The target was a GTP-binding protein from an unclassified member of the Cryomorphaceae, and the sequence used may represent a single domain. Its binding site comprised helical residues from K54 to L72, strand residues R92, I112 and K125, and loop residues E110 and F111. All structures and binding outcomes described here were computed, not measured.

Target sequence: MKNIPDNVVFDEYELKYDAFKKPYPTSLSSPNFEKPTIRKISTSAITILKTKFKEINNEYEELLANVKYNELVYNAKYNFKPIPGQRYYLYRKENYNFLSIIKPHEWNQEFIGSFTLMSNDLWQKNS

Starting nanobody sequence: QVQLVESGGGLVQAGGSLRLSCAASGRTSSLENTGWFRQAPGKEREIVGAIWNVLDTTYYADSVRGRVTISRDYAQNTVYLQMNSLKPEDTAVYYCAARTRAKVRPRIDEDEVDYWGQGTQVTVSS

A model of the two together, with the target as the first chain:
Amino acid sequence: MKNIPDNVVFDEYELKYDAFKKPYPTSLSSPNFEKPTIRKISTSAITILKTKFKEINNEYEELLANVKYNELVYNAKYNFKPIPGQRYYLYRKENYNFLSIIKPHEWNQEFIGSFTLMSNDLWQKNS
Amino acid sequence: QVQLVESGGGLVQAGGSLRLSCAASGRTSSLENTGWFRQAPGKEREIVGAIWNVLDTTYYADSVRGRVTISRDYAQNTVYLQMNSLKPEDTAVYYCAARTRAKVRPRIDEDEVDYWGQGTQVTVSS
């Protein structure tokens, strides 16, 4: 049976399976070599890897957003010391932002988001 | 539940301008990114641009960069797409799209969209 090995190209939209085995030299006076045999990646394995990639990418994007949230809250104006575990509300003004215990429905301010100070000093945006 | 309703589509001459609106209703505080996609006849739907509501940072596709602007009106829960210097190839159905998970520079893939509007037709005549 003749095999012609191909490289499996990883394509996130379309994956094709080929398995070939290349002919090899048979002379005693010449170098012997074989082309590598390349197995096809199963469809289920590719799906799992794509899912893991998406999960990692989502976690990366959440980290970037969390960095920005923390920059916003730590730079916001407030004249109180936040209590870990308590929820606070961030509001936008023309030249600054401010943090308050007043909920967005209790007044007429441009609401950015709700945040809780965690015990590790990170602010977590509440959903 | 969030509902997105587009408006402002129509017929416009090449070189003209048009502003599309996307009004959001329901649990709008859950939205992190809002943006616009378009689908021309016989083509796949593609991103036009989007905005991140926290810092108003924007992303624009290369095909429209410099000709479009996305802005937000918090009080109206509305995101706008201002399109200038329109070309016949801008003819498409334009869809509002929103995500509940943040991207800081909001280049959104179609499969990441949580909510879609029904679309509004934009036709640019030559």

Residues are numbered sequentially along each chain, not by an antibody scheme. Mutations always refer to the nanobody, whose binding loops are CDR1, CDR2 and CDR3. Each trial was built on, and compared with, the running best, initially the starting design.

## Trial 1: W52M

W52M in CDR2 was predicted to diminish binding sharply. The tryptophan had packed against target K68 and Y69, and the variant could not be docked reliably. A flexible methionine probably could not replace the broad aromatic surface.

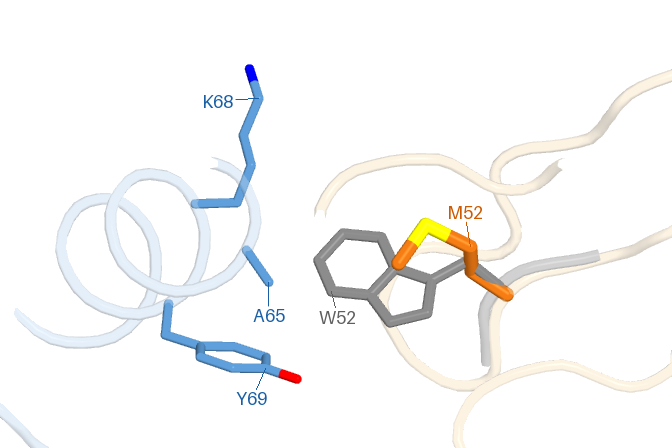
W52M overlaid on the earlier pose near target A65, K68 and Y69, with the old side chain gray, the new one orange and target residues blue. In every panel, a dashed line is a polar contact in that particular model; the text goes by what most predictions agree on, which may be fewer bonds.

## Trial 2: N53G, V54A, L55H

With N53G, V54A and L55H in CDR2, the modelled interaction became much weaker. N53 had only grazed target R92, whereas V54 had packed against target Y69, and L55 against target K68 and L72. No dependable pose emerged. Reduced packing or a floppier loop may have contributed.

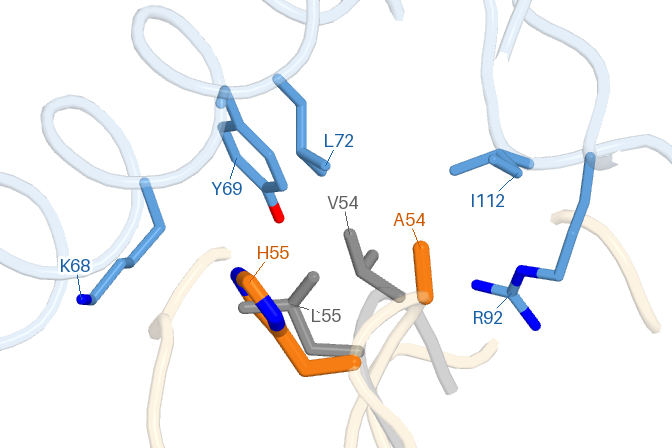
V54A and L55H overlaid on the earlier pose near target K68, Y69, L72 and R92.

## Trial 3: R27P, R101S

Combining R27P in CDR1 with R101S in CDR3 greatly diminished predicted binding. R27 had been peripheral, but R101 had lain against target N58 and formed a salt bridge with target E62. The variant's placement was uncertain. Serine lacks arginine's reach and charge, although the proline could also have distorted CDR1.

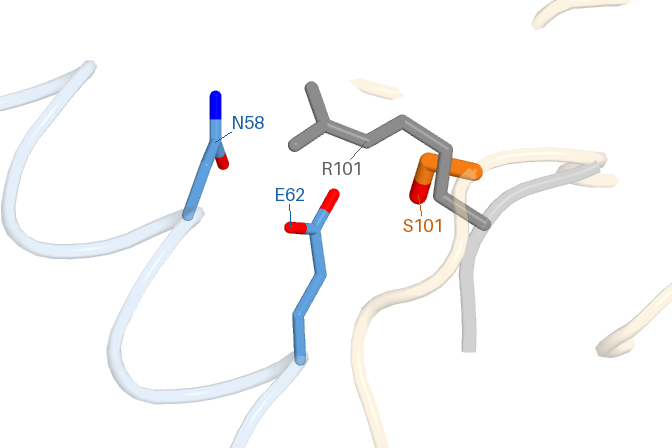
R101S overlaid on the earlier pose near target N58 and E62.

## Trial 4: D56N

D56N in CDR2 strengthened the modelled interaction and became the running best. The aspartate had no lasting contact, and the neutral asparagine merely brushed target R92. Elsewhere, binder W52 gained packing on target A65 and binder R105 engaged target E61, while framework Y74 lost a hydrogen bond to target F111. The benefit therefore appeared indirect.

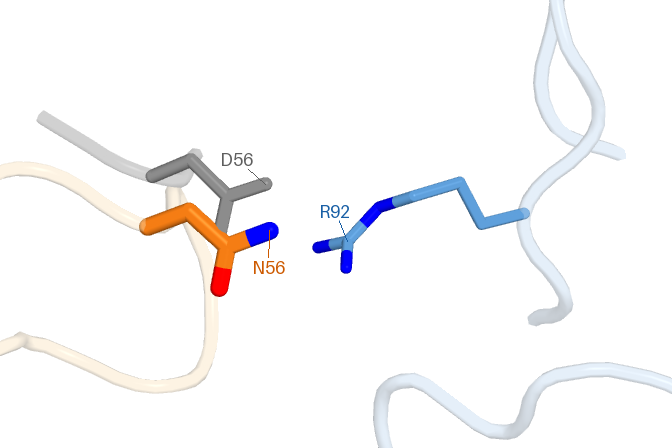
D56N beside target R92.

## Trial 5: N53H, L55E

The CDR2 pair N53H and L55E was predicted to boost binding and was carried forward. Histidine, like asparagine, scarcely reached target R92. Position 55 exchanged packing on target K68 and L72 for a salt bridge with K68, a plausible source of the gain. Binder R99 also acquired a hydrogen bond to target N58, while binder E32 lost one to target Y69.

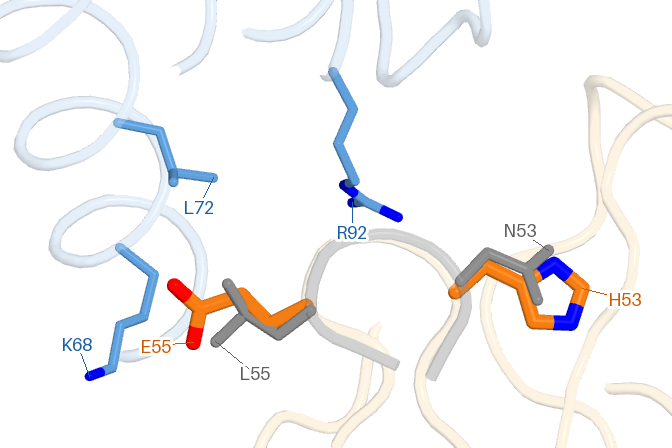
L55E and N53H near target K68, L72 and R92.

## Trial 6: E32I, E112D

E32I in CDR1 with E112D in CDR3 made the modelled interaction far weaker. The shorter acid at 112 kept its salt bridge with target K54. Uncharged isoleucine, however, lost the bridge from binder E32 to target K125, making it the likelier cause. Binder W52 also stopped packing on target A65 and Y69.

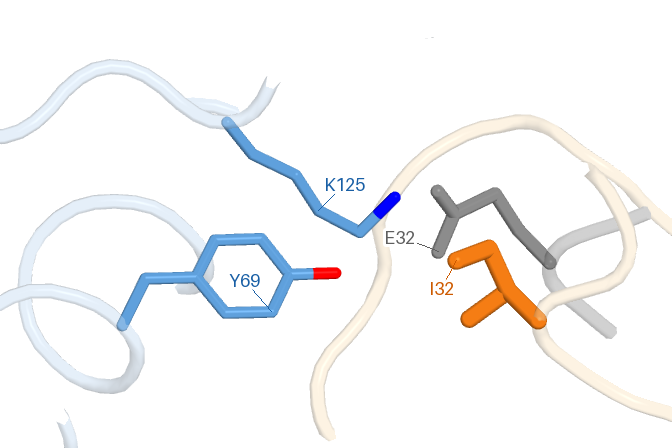
E32I near target Y69 and K125.

## Trial 7: A102I, V104K

Predicted binding diminished with A102I and V104K in CDR3. Isoleucine packed on target E62 and Y69, where alanine had made only glancing contact. Lysine preserved valine's packing on target L64 and A65 but also lay against target K68. The nearby like charge may have outweighed the extra packing, and binder R99 lost its bond to target N58.

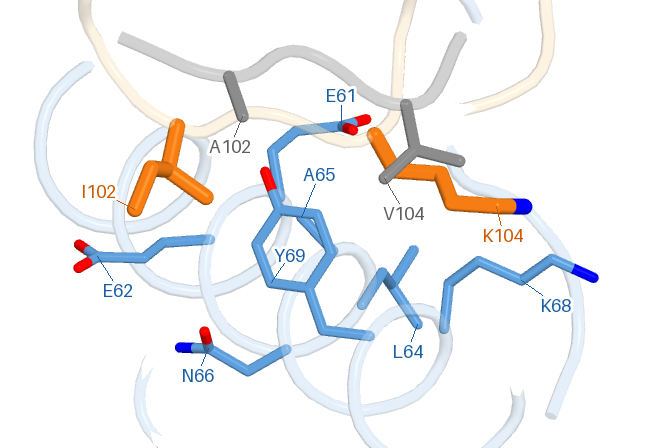
V104K and A102I near target E62, L64, A65, K68 and Y69.

## Trial 8: E32D, V54Y

E32D in CDR1 and V54Y in CDR2 together weakened the modelled interaction considerably. Aspartate kept the charge but lost the salt bridge with target K125, suggesting that length mattered. Tyrosine retained valine's contacts and added others with target I112 and K125. Its bulk may have displaced binder W52, which lost packing on target A65 and Y69.

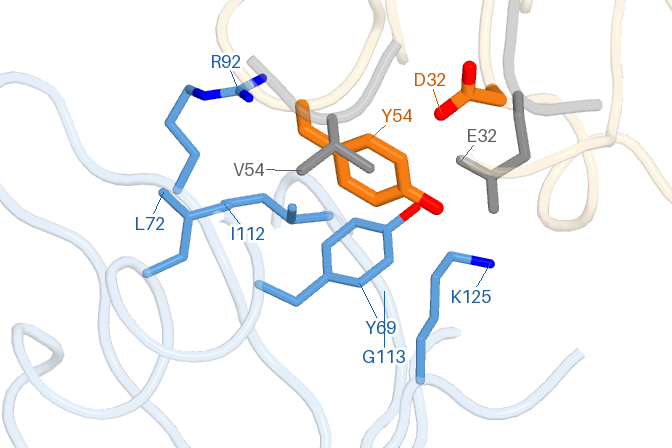
V54Y and E32D near target Y69, R92, I112 and K125.

## Trial 9: R101W, V104L, R105L

The CDR3 mutations R101W, V104L and R105L were predicted to diminish binding. Tryptophan packed on target E62 without arginine's salt bridge, and L105 kept only a backbone hydrogen bond to target E61. L104 packed on target L64 but no longer on A65. Removing positive charges opposite this acidic patch probably contributed.

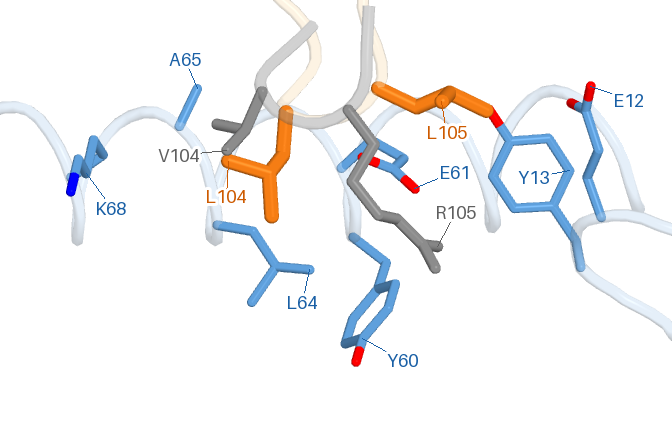
V104L and R105L near target E61, L64 and A65.

## Trial 10: T28K, H53W, A102P

With T28K in CDR1, H53W in CDR2 and A102P in CDR3, the modelled interaction grew stronger, giving a new running best. Position 28 had no persistent contact before or after. W53 made a backbone hydrogen bond to target R92, which histidine had only skimmed. Proline packed on target E62 and A65 more closely than alanine and may have stiffened the loop. Binder E32 also gained contacts with target Y69 and K125. Individual contributions could not be separated here.

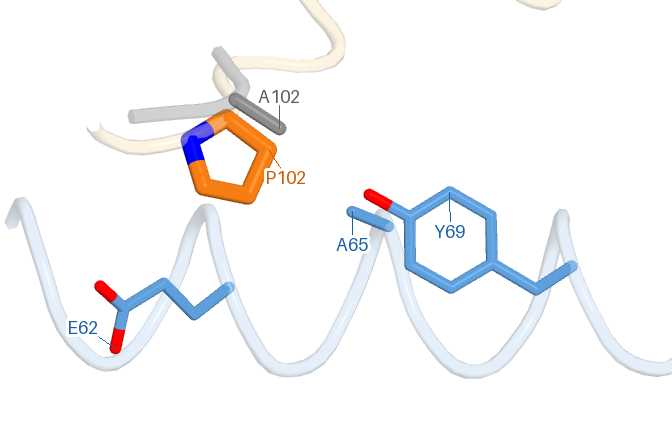
A102P near target E62, A65 and Y69.

## Trial 11: N56D, R101P

N56D in CDR2 with R101P in CDR3 produced a large drop in predicted binding. Binder N56 had by now formed a hydrogen bond with target R92, which aspartate lost. Proline gave up arginine's salt bridges with target E55 and E62, and neighboring P102 lost its packing. Both mutations plausibly contributed.

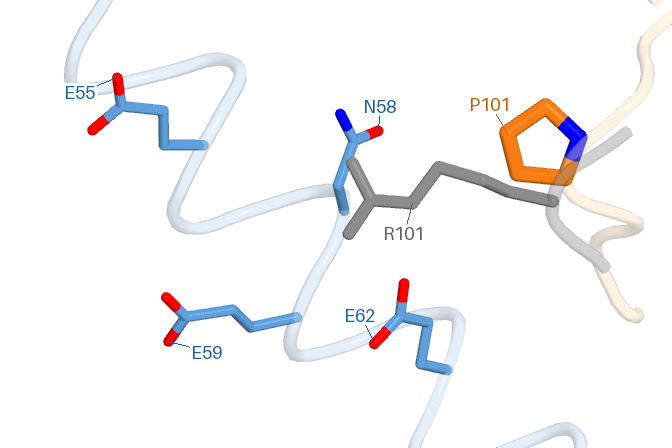
R101P near target E55, N58 and E62.

## Trial 12: W53N

Restoring the original CDR2 asparagine through W53N weakened the modelled interaction. The backbone hydrogen bond to target R92 survived, and binder E55 even regained a salt bridge with target K68. The contacts thus did not explain why tryptophan was preferred.

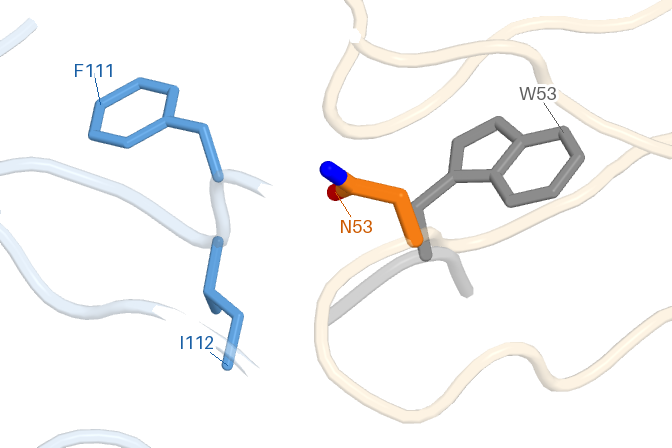
W53N near target F111 and I112.

## Trial 13: R101Y, K103Y, D111G

R101Y, K103Y and D111G, all in CDR3, were predicted to diminish binding substantially. R101 had bridged to target E55 and E62, K103 had packed on target E61, and D111 had paired with target K54. Their neutral replacements made only marginal contact, suggesting that the loop relied on complementary charges along the helix.

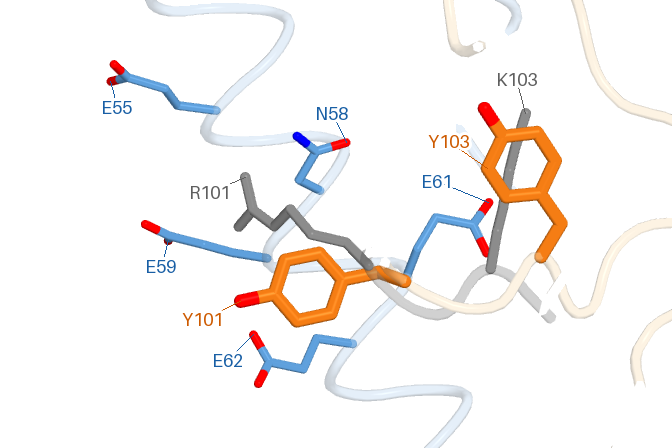
R101Y and K103Y near target E55, E61 and E62.

## Trial 14: N56G, R101T

The modelled interaction was much weaker after N56G in CDR2 and R101T in CDR3. Glycine lost asparagine's hydrogen bond to target R92, and threonine packed on target E62 without either of arginine's salt bridges. The nanobody shifted on the target, perhaps because both loops had lost an anchor.

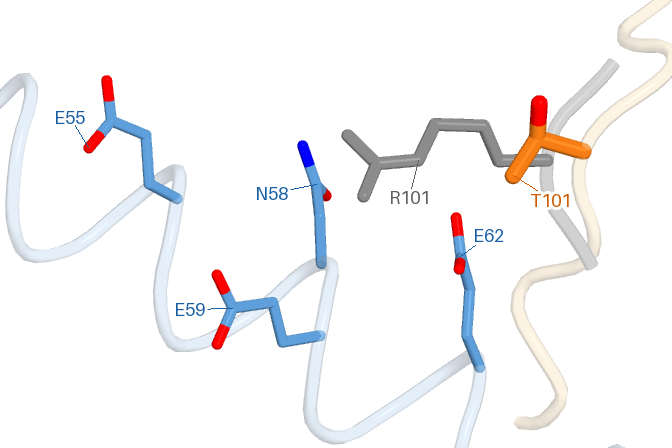
R101T near target E55, N58 and E62.

## Trial 15: P102S

P102S alone, in CDR3, diminished predicted binding markedly. Serine traded proline's packing on target E62 and A65 for a hydrogen bond to target Y69. Binder R99 lost its bond to target N58, and binder R101 its bridge to target E55, suggesting that proline had held the loop in a favorable shape.

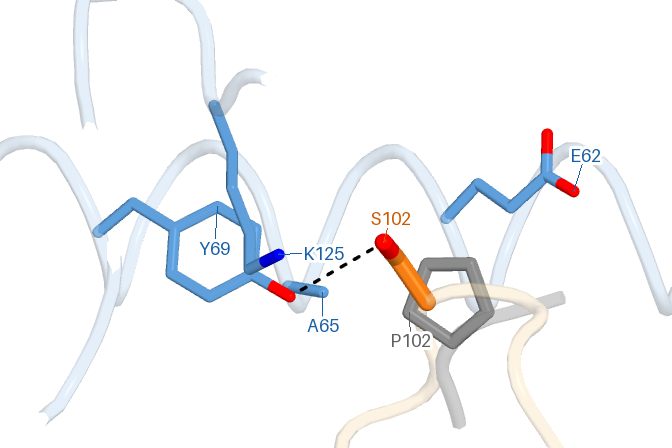
P102S near target E62, A65 and Y69.

## Trial 16: S30D, E55K, R99G

S30D in CDR1, E55K in CDR2 and R99G in CDR3 left the modelled interaction far weaker. Position 30 stayed peripheral. Binder E55 had packed on target K68, albeit near the like-charged target E71. Lysine kept that packing but set a positive charge against K68, while glycine removed arginine's hydrogen bond to target N58. Either could account for the decline.

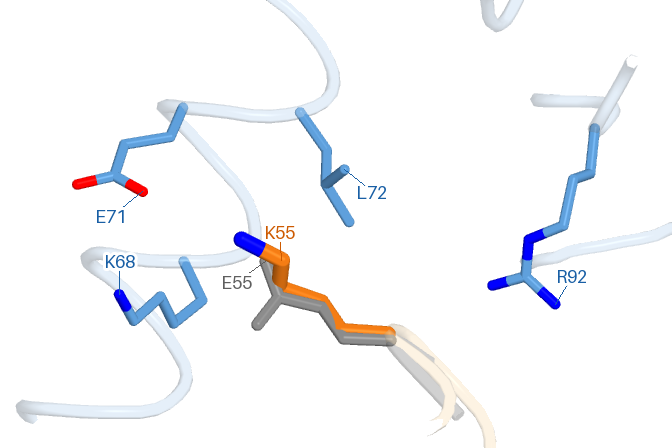
E55K near target K68, E71 and L72.

## Final design

The best design came from trial 10 and carried T28K, N53W, L55E, D56N and A102P. Its interface was modelled with confidence, and its predicted binding was far stronger than that of the starting nanobody.

Final sequence: QVQLVESGGGLVQAGGSLRLSCAASGRKSSLENTGWFRQAPGKEREIVGAIWWVENTTYYADSVRGRVTISRDYAQNTVYLQMNSLKPEDTAVYYCAARTRPKVRPRIDEDEVDYWGQGTQVTVSS

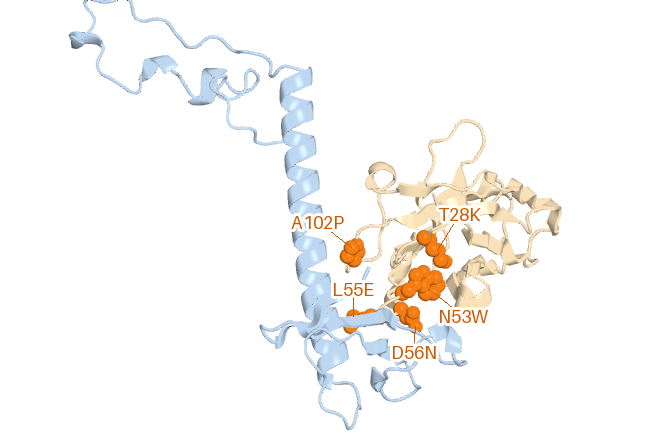
The final complex, with the target pale blue, the binder pale orange and side chains that differ from the start as orange spheres.

## What the predictions favored

Single mutations gave the clearest evidence. They favored tryptophan at binder 52 against target A65, K68 and Y69, and proline at 102 against target E62 and A65. They also supported tryptophan at 53 and asparagine at 56, both near target R92.

Combined mutations suggested the remaining preferences. The acidic stretch of target E55, E61 and E62 suited long, positive side chains at binder 101, 103 and 105, with R99 bonding to target N58. Every variant lacking R101 fared worse, although none changed it alone. Target K125, K68 and K54 were matched by binder E32, E55 and D111, respectively. Compact valines suited binder 54, against target Y69, and 104, against target L64 and A65.

Overall, the predictions argued against neutralizing the CDR3 charges, shortening or neutralizing binder E32, placing lysine beside target K68, and adding bulk at binder 54 or 104 simply to gain contact.